# Shaping a nanobody against a Bacillus DUF2441 protein

The target is a DUF2441 domain-containing protein from Bacillus, possibly just one domain of it. The site is formed mainly by helices and loops, with a mix of charged and hydrophobic side chains.

Target sequence: MDKIYHIRNTAIHNEMKQGEIIQCGQELNPFMAPYYKDDMYFSSNQAHLIRLLGYYWHFARETAFEEVRKESFPSLPSRHKCLFATSEEGLRYWIEEFNHPKYQVAEIQVAGEVFKGDASFVNGQGLSLNTVKQKAERYWNGESLDNSKIEYLIDGEVQIVKILNEKDIKQLLKLN

The binder is a 112-residue nanobody, which starts as: EVQLVESGGGLVQAGGSLRLSCVASGIPIGGFEMAWYRQPPGNERDWVATIIGSGLNYADSVKGRFTVSRDNAKNTLYLQMNSLEPEDTATYYCWDAEAKIWGQGTLVTVSS

Predicted structure:
């Protein structure tokens, strides 16, 4: 069975511990929580407005993906509440893409619902709602285009099996 | 031109306080993930504190002594440093996580 890894931003979250059990899928995850809970500062400054457009575009896209899930794939984990993980093949891409200033990587085991999605579909800016929903349909159908961009959406119980140290991470990234 | 410029560093006695500022130009910071880092002499750059929206997080070594805040109207990030110790001696850097931009740094020296 292929190993599954979770990458945690430890600049804003507590460090994981080996043997720790995490429940996910009932509360908003850290990726989505700011969109629901925090008002953004508004300014008429052009550069500020441009940056805000990108921020709220990400939210609109995630909302459209959730609408498609609710309507056509309701048994699958929500991107708004899941824990995200990846495969060994996806680890390099996601570490680099997140570029967290402080992070941990943990090997995990799951007791719950797991969906394997391809984040290649979760891309683009300035797309029409119809285009975004078409991409969401392909995503939720489990289409696969790029194994390096695999993400697992987890709803349930997660056990931290092993916290990877720097040597472990470096070795895994060299093998890929 | 996009810049983050830190200021407020200097020499201070142990037990003292300093307030650092990071003024952003050409890039708005209000609501976005910003952080403070520090680089002690001869060492690697270490994370100090992060602010994103209403969320605040601190390295264990500075909890209770340092406070990060932001004035959105002035496009400025602050680090209030209290109860300073010689181990806090470092160059302090401001970081915008999304834009991946560092400031130039401001030196803080804490004398025993």
């Amino acid at each position: 069975m292929d190993k599954i890894y979770h990458i945690r931003n430890t600049a804003i979250h507590n460090e994981m511990k080996q043997g720790e059990i995490i429940q996910c899928g009932q509360e908003l995850n850290p990726f989505m929580a700011p969109y629901y809970k925090d008002d953004m500062y508004f300014s008429s400054n052009q550069a500020h407005l441009i940056r805000l457009l990108g921020y709220y575009w990400h939210f609109a896209r995630e909302t459209a993906f959730e609408e498609v899930r609710k309507e056509s794939f309701p048994s699958l984990p929500s991107r708004h509440k899941c824990l995200f993980a990846t495969s060994e093949e996806g680890l390099r891409y996601w570490i680099e893409e997140f570029n967290h200033p402080k992070y941990q990587v943990a090997e995990i085991q799951v007791a719950g619902e797991v969906f394997k999605g391809d984040a290649s579909f979760v891309n683009g800016q300035g797309l029409s709602l119809n285009t975004v929903k078409q991409k969401a349909e392909r995503y939720w159908n489990g289409e696969s285009l790029d194994n390096s961009k695999i993400e697992y959406l987890i709803d349930g119980e997660v056990q931290i099996v092993k916290i990877l140290n720097e040597k472990d991470i470096k070795q895994l990234l060299k093998l890929n | 031109e996009v810049q983050l410029v830190e200021s407020g560093g200097g020499l201070v006695q142990a037990g003292g306080s300093l307030r650092l500022s990071c003024v952003a130009s050409g890039i708005p910071i209000g609501g976005f993930e910003m952080a403070w880092y520090r680089q002690p002499p001869g060492n690697e750059r270490d994370w100090v504190a992060t602010i994103i929206g209403s969320g605040l997080n601190y390295a264990d070594s500075v909890k209770g002594r340092f406070t990060v805040s932001r004035d959105n109207a002035k496009n400025t990030l602050y680090l209030q440093m209290n109860s300073l110790e010689p181990e806090d001696t470092a160059t302090y850097y401001c970081w915008d996580a999304e834009a991946k931009i560092w400031g130039q740094g401001t030196l803080v020296t804490v004398s025993s």

All structures and outcomes here are computed predictions, untested by experiment. Residues are numbered sequentially along each chain, not by an antibody scheme. Each step mutates the best design so far in its binding loops, CDR1, CDR2 and CDR3.

## Around the target's Arg51 and Met40

What happens when Asp96Glu lengthens an acidic side chain in CDR3?

Result: Computed binding goes down. The binder's Asp96 forms a salt bridge with the target's Arg51, and with glutamate the nanobody cannot be placed reliably. Since the charge is unchanged, the bridge may depend on aspartate's shorter reach. The starting design stays.

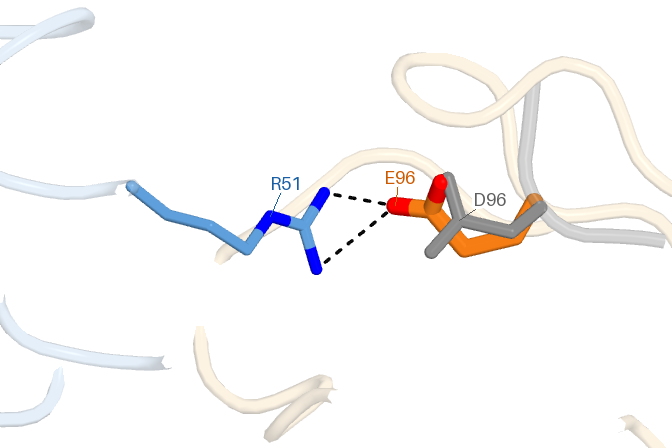
Asp96Glu beside the target's Arg51, with the old side chain in gray, the new one in orange and the target in blue. Dashes in these pictures mark polar contacts in a single prediction; a bond that most other predictions lack is treated as absent in the text.

How do Phe32Tyr, Ser54Ala, Asn57Asp and Glu98Asp fare together?

Result: The set is predicted to weaken binding and is dropped. Beforehand, the binder's Phe32 rests against the target's Met40, Arg51 and Tyr55. Binder Ser54 hydrogen-bonds to target Asp38, binder Asn57 touches target Ile12, and binder Glu98 makes a salt bridge with target Arg51. The mutant's position is uncertain, and no single mutation can be blamed.

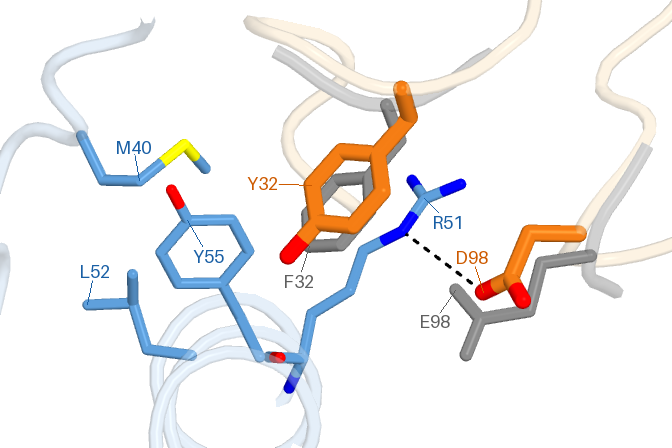
Phe32Tyr and Glu98Asp with the target's Met40, Arg51, Leu52 and Tyr55.

What do Ile52Tyr and Gly53Phe do in CDR2?

Result: The modelled interaction gets stronger, making this the best design so far. The binder's Ile52 has no consistent partner, and its Gly53 only grazes the target's Asp38. In their place, tyrosine reaches the target's Ile12 and Pro34, while phenylalanine covers its Pro34, Asp38, Met40 and Tyr55. Burying this largely nonpolar surface probably explains the gain, though neither ring is tested alone.

Elsewhere, the binder's Asn57 and Lys100 gain hydrogen bonds to the backbone of target Ile12 and Phe98, respectively. Binder Glu98 settles against target Arg51, and binder Thr50 loses touch with target Ile12.

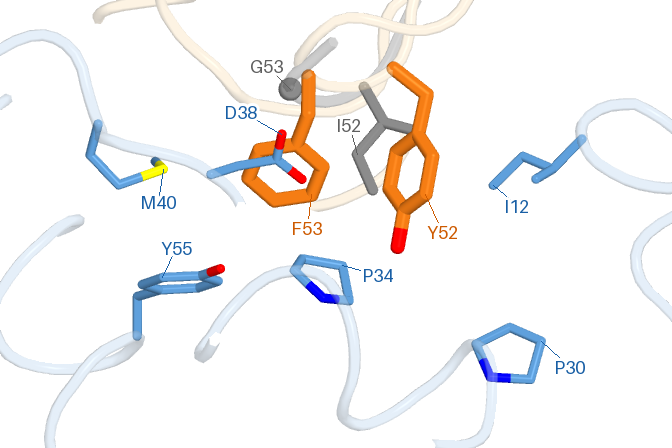
Ile52Tyr and Gly53Phe with the target's Ile12, Pro34, Asp38, Met40 and Tyr55.

What is the effect of Glu98Tyr in CDR3?

Result: Computed binding is about the same, so glutamate stays. Either side chain lies against the target's Arg51, which suggests that a negative charge is not essential at this position.

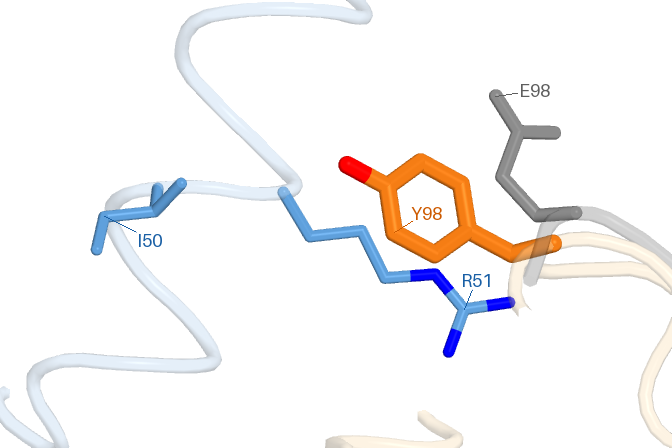
Glu98Tyr with the target's Ile50 and Arg51.

## The target's Asn9 to Ile12 stretch and the Pro34 patch

What comes of pairing Thr50Asp with Phe53Pro in CDR2?

Result: The design ranks far lower and is discarded. The binder's Thr50 hydrogen-bonds to the backbone of target Ala11, and its Phe53 covers the patch around target Pro34. No dependable arrangement emerges for the mutant. Aspartate lacks threonine's hydroxyl, while proline removes the aromatic ring and constrains the loop, so either could be responsible.

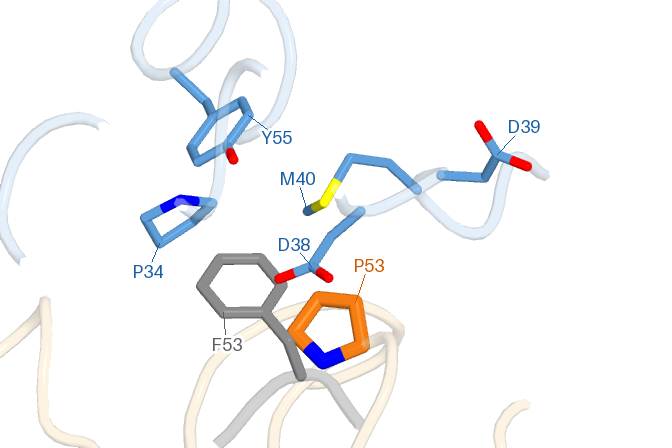
Phe53Pro with the target's Pro34, Asp38, Met40 and Tyr55.

What if Phe32Thr in CDR1 accompanies Thr50Phe in CDR2?

Result: Computed binding goes down sharply, and neither mutation is kept. The binder gives up the ring that meets target Met40, Arg51 and Tyr55, and acquires a bulky one where threonine bonds to target Ala11. Lost packing and crowding are both plausible, but the modelled complex is too uncertain to tell.

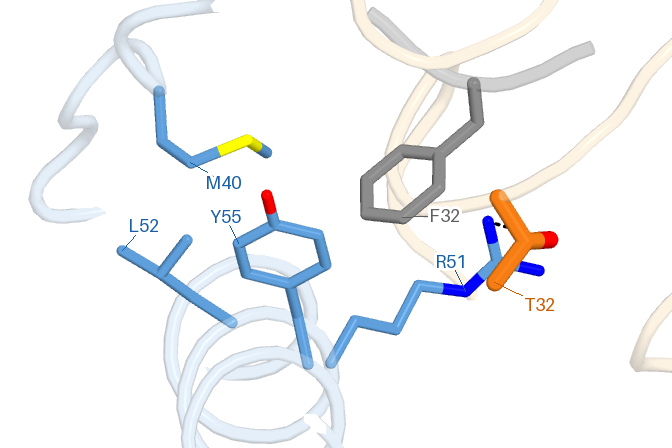
Phe32Thr with the target's Met40, Arg51, Leu52 and Tyr55.

How does the design respond to Glu33Ala in CDR1?

Result: It comes out far behind in the prediction. The binder's Glu33 hydrogen-bonds to the target's Asn9 and lies along its Ile12; with alanine, the nanobody finds no convincing placement. This mutation comes alone, so it singles out glutamate as important, probably for both its reach and its polar tip. Glutamate stays.

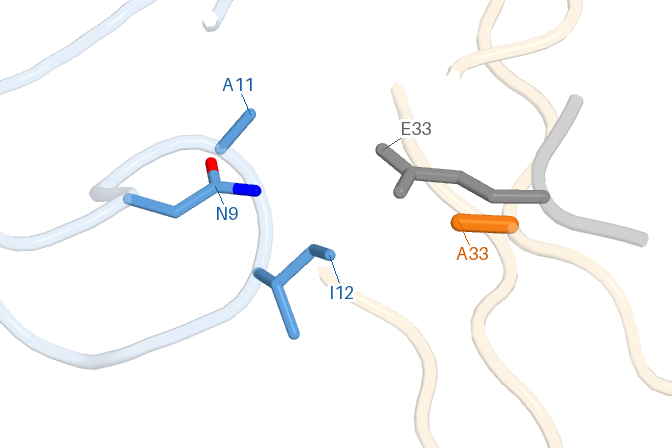
Glu33Ala with the target's Asn9, Ala11 and Ile12.

What does a larger ring, Phe53Trp, do in CDR2?

Result: It is predicted to weaken binding, so phenylalanine remains. Tryptophan meets the same target residues: Pro34, Asp38, Met40 and Tyr55. However, binder Phe32 loses contact with target Met40 and Tyr55, and binder Lys100 loses its hydrogen bond to target Phe98. The extra bulk seems to disturb how the rest of the nanobody sits.

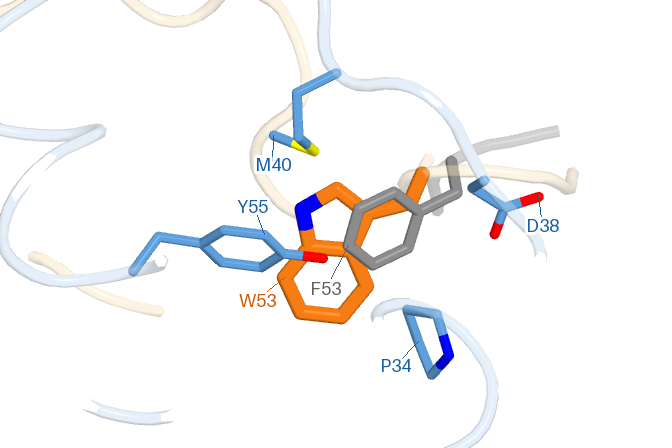
Phe53Trp with the target's Pro34, Asp38, Met40 and Tyr55.

What follows from adding a charge to CDR2 with Gly55Glu?

Result: Computed binding goes up, and the mutation is carried forward. Glycine makes no lasting contact, and glutamate only brushes the target's Ile12. Hydrogen bonds disappear between binder Ser54 and target Asp38, and between binder Asn57 and the backbone of target Ala11. The contacts do not explain this gain.

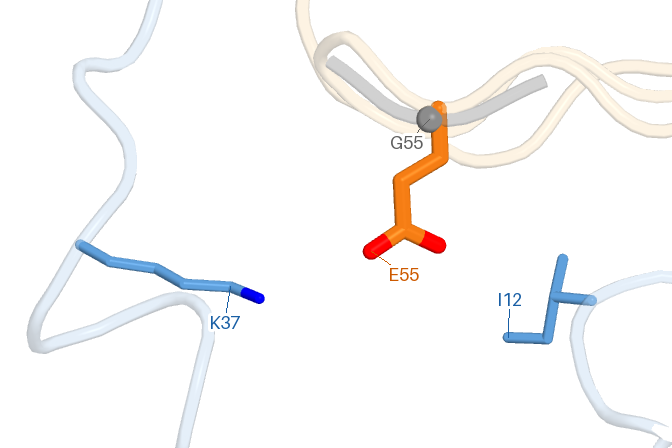
Gly55Glu with the target's Ile12 and Lys37.

## CDR3 and its neighboring loops

How does removing a methyl group with Ala97Gly affect CDR3?

Result: The variant ranks higher and becomes the best design so far. Alanine just skims the target's His100, whereas glycine has no stable contact. A more flexible backbone might help the loop fit, but no new contact accounts for the result.

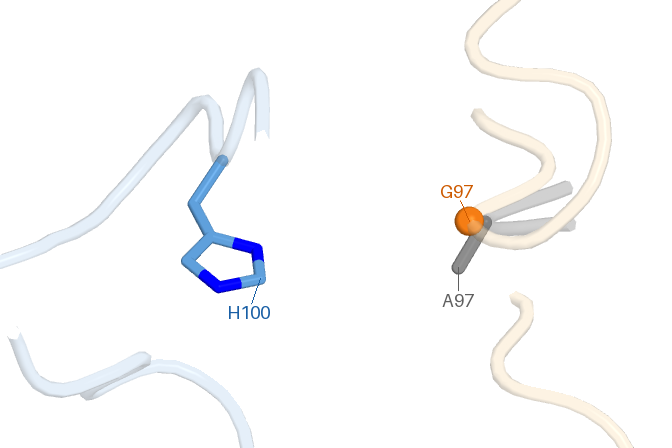
Ala97Gly with the target's His100.

What happens with Tyr52Leu in CDR2 and Trp95Val in CDR3?

Result: The modelled interaction gets much weaker, and the pair is rejected. The binder's Tyr52 lies against target Ile12 and Pro34, and its Trp95 against target Pro101. Aromatic faces often stack well on proline, which smaller aliphatic groups may fail to match. The mutant has no reliable placement, and the two effects cannot be separated.

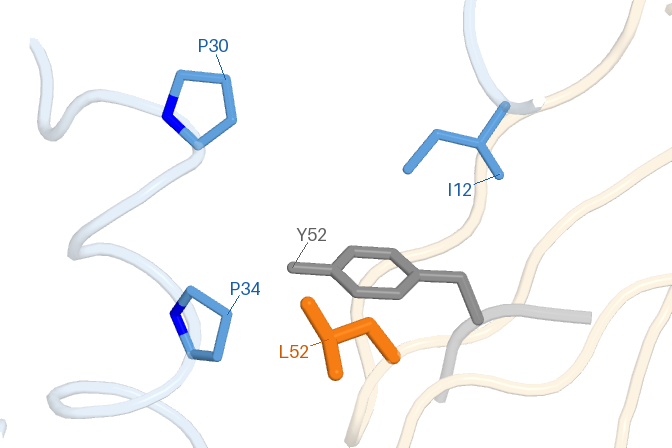
Tyr52Leu with the target's Ile12, Pro30 and Pro34.

Where do Pro28Leu and Ile29Thr in CDR1, with Tyr52Val and Phe53Arg in CDR2, leave the design?

Result: Far behind in the prediction, so none is kept. Binder Leu28 retains proline's contact with target His48 and its backbone hydrogen bond to target Arg51, but trades packing against that arginine for target Asn45. Binder Thr29 grazes the same arginine, where isoleucine has no regular contact.

In CDR2, valine loses tyrosine's contacts with target Ile12 and Pro34, and arginine gains a salt bridge to target Asp38 but leaves target Tyr55. Binder Glu33 also loses its bond to target Asn9, and binder Thr50 its packing against target Ala11. The new salt bridge apparently cannot offset these losses.

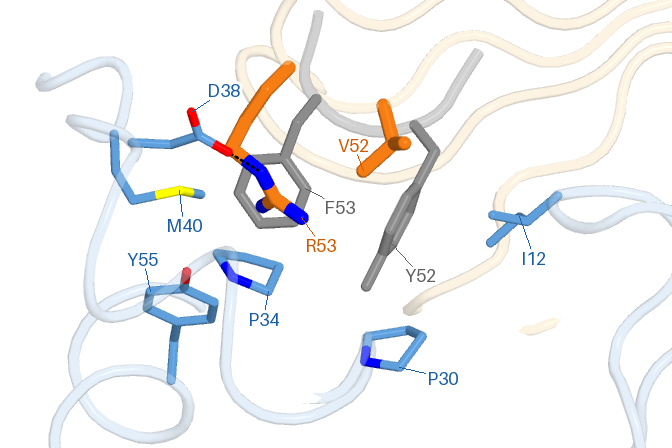
Tyr52Val and Phe53Arg with the target's Ile12, Pro34, Asp38, Met40 and Tyr55.

## Across the site, from the target's Met40 to Lys102

What does Gly31Thr do in CDR1?

Result: The ranking hardly moves, and glycine stays. Threonine turns a faint touch on the target's Met40 into fuller contact, but that brings no clear predicted benefit.

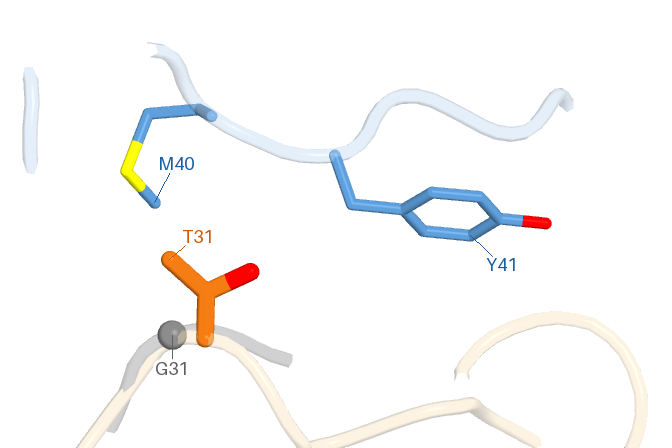
Gly31Thr with the target's Met40 and Tyr41.

How do Glu33Lys, Thr50Asn, Tyr52Arg and Asp96Thr act in a single step?

Result: They are predicted to weaken binding greatly and are dropped. They replace the binder's hydrogen-bond partners for target Asn9 and Ala11, its ring against target Ile12 and Pro34, and its salt-bridge partner for target Arg51. The swing toward positive charge may also hurt near that arginine, although the mutant's contacts cannot be read with confidence.

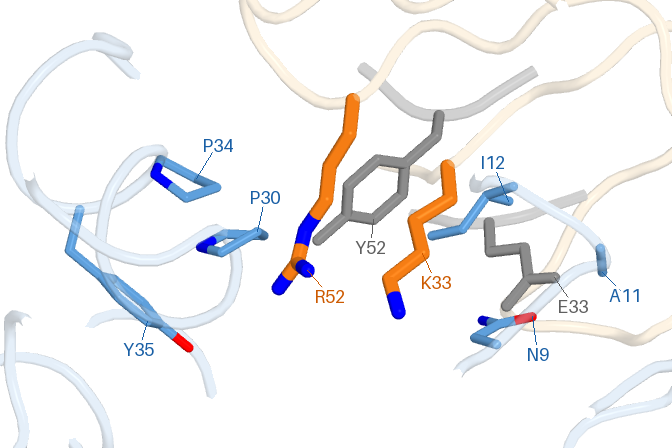
Glu33Lys and Tyr52Arg with the target's Asn9, Ala11, Ile12 and Pro34.

What about Trp95Phe and Lys100Leu, both in CDR3?

Result: The pair ranks lower, leaving the best design so far unchanged. Phenylalanine still meets the target's Pro101, and leucine still meets its Asn99. Leucine, however, cannot make lysine's hydrogen bond to the backbone of target Phe98. That loss, the smaller ring, or both may explain the drop.

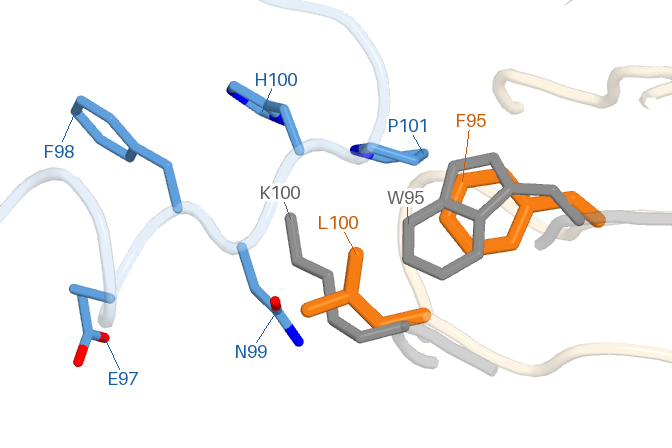
Trp95Phe and Lys100Leu with the target's Phe98, Asn99 and Pro101.

What do Pro28Ala and Gly31Pro in CDR1 do alongside Ser54Gly and Asn57Lys in CDR2?

Result: Together they are predicted to strengthen binding, and all are kept. Binder Ala28 no longer lies against target Arg51, but keeps its backbone hydrogen bond to it and its contact with target His48. Binder Pro31 meets target Met40 more fully than glycine does, while binder Gly54 gives up serine's light touch on target Asp38.

Where asparagine only skims target Ala11 and Ile12, binder Lys57 lies along that isoleucine and hydrogen-bonds to the backbone of target Thr10 and His13. It also comes near the like charge of target Lys102. Meanwhile, binder Tyr52 leaves target Pro34, and binder Phe53 leaves target Met40. The new contacts plausibly outweigh these costs, but the credit belongs to the whole set.

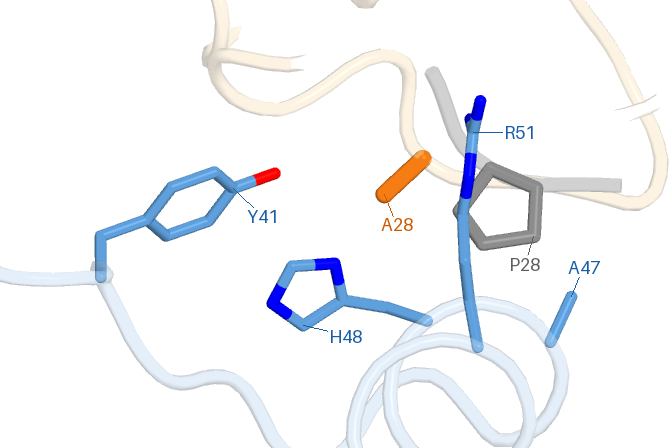
Pro28Ala with the target's Tyr41, Ala47, His48 and Arg51.

## The whole interface

The best design overall carries Pro28Ala, Gly31Pro, Ile52Tyr, Gly53Phe, Ser54Gly, Gly55Glu, Asn57Lys and Ala97Gly. It ranks far higher than the start, and its interface is predicted with confidence.

Final sequence: EVQLVESGGGLVQAGGSLRLSCVASGIAIGPFEMAWYRQPPGNERDWVATIYFGELKYADSVKGRFTVSRDNAKNTLYLQMNSLEPEDTATYYCWDGEAKIWGQGTLVTVSS

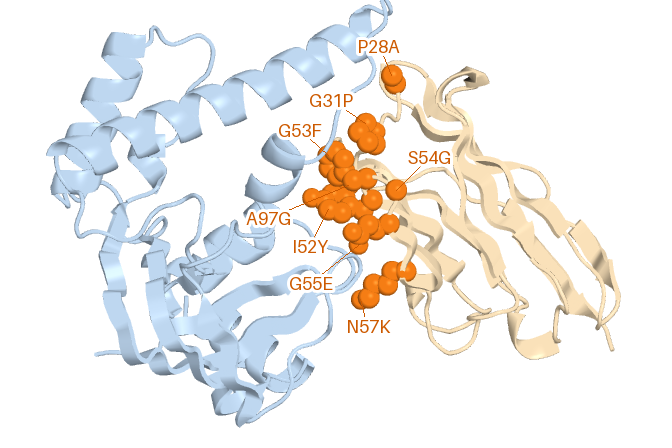
The final complex, with the target in pale blue, the binder in pale orange and side chains that differ from the start as orange spheres.

The predictions favor a binder with well-placed polar anchors and aromatic packing. Single mutations give the clearest support to binder Glu33 at target Asn9 and Ile12, the short acid Asp96 of the binder at target Arg51, and binder Phe53 over target Pro34, Asp38 and Tyr55. Combined mutations suggest keeping the binder's aromatic Phe32, Tyr52 and Trp95, along with its Thr50, Lys57 and Lys100, which hydrogen-bond to the target's backbone.

The binder's Glu55 and Gly97 are also favored, for reasons the contacts leave open, while its positions 31 and 98 tolerate some variation. The predictions argue against lengthening the binder's Asp96, trimming its Glu33 or enlarging its Phe53 to tryptophan. Less directly, they discourage replacing its interface rings with smaller or charged side chains.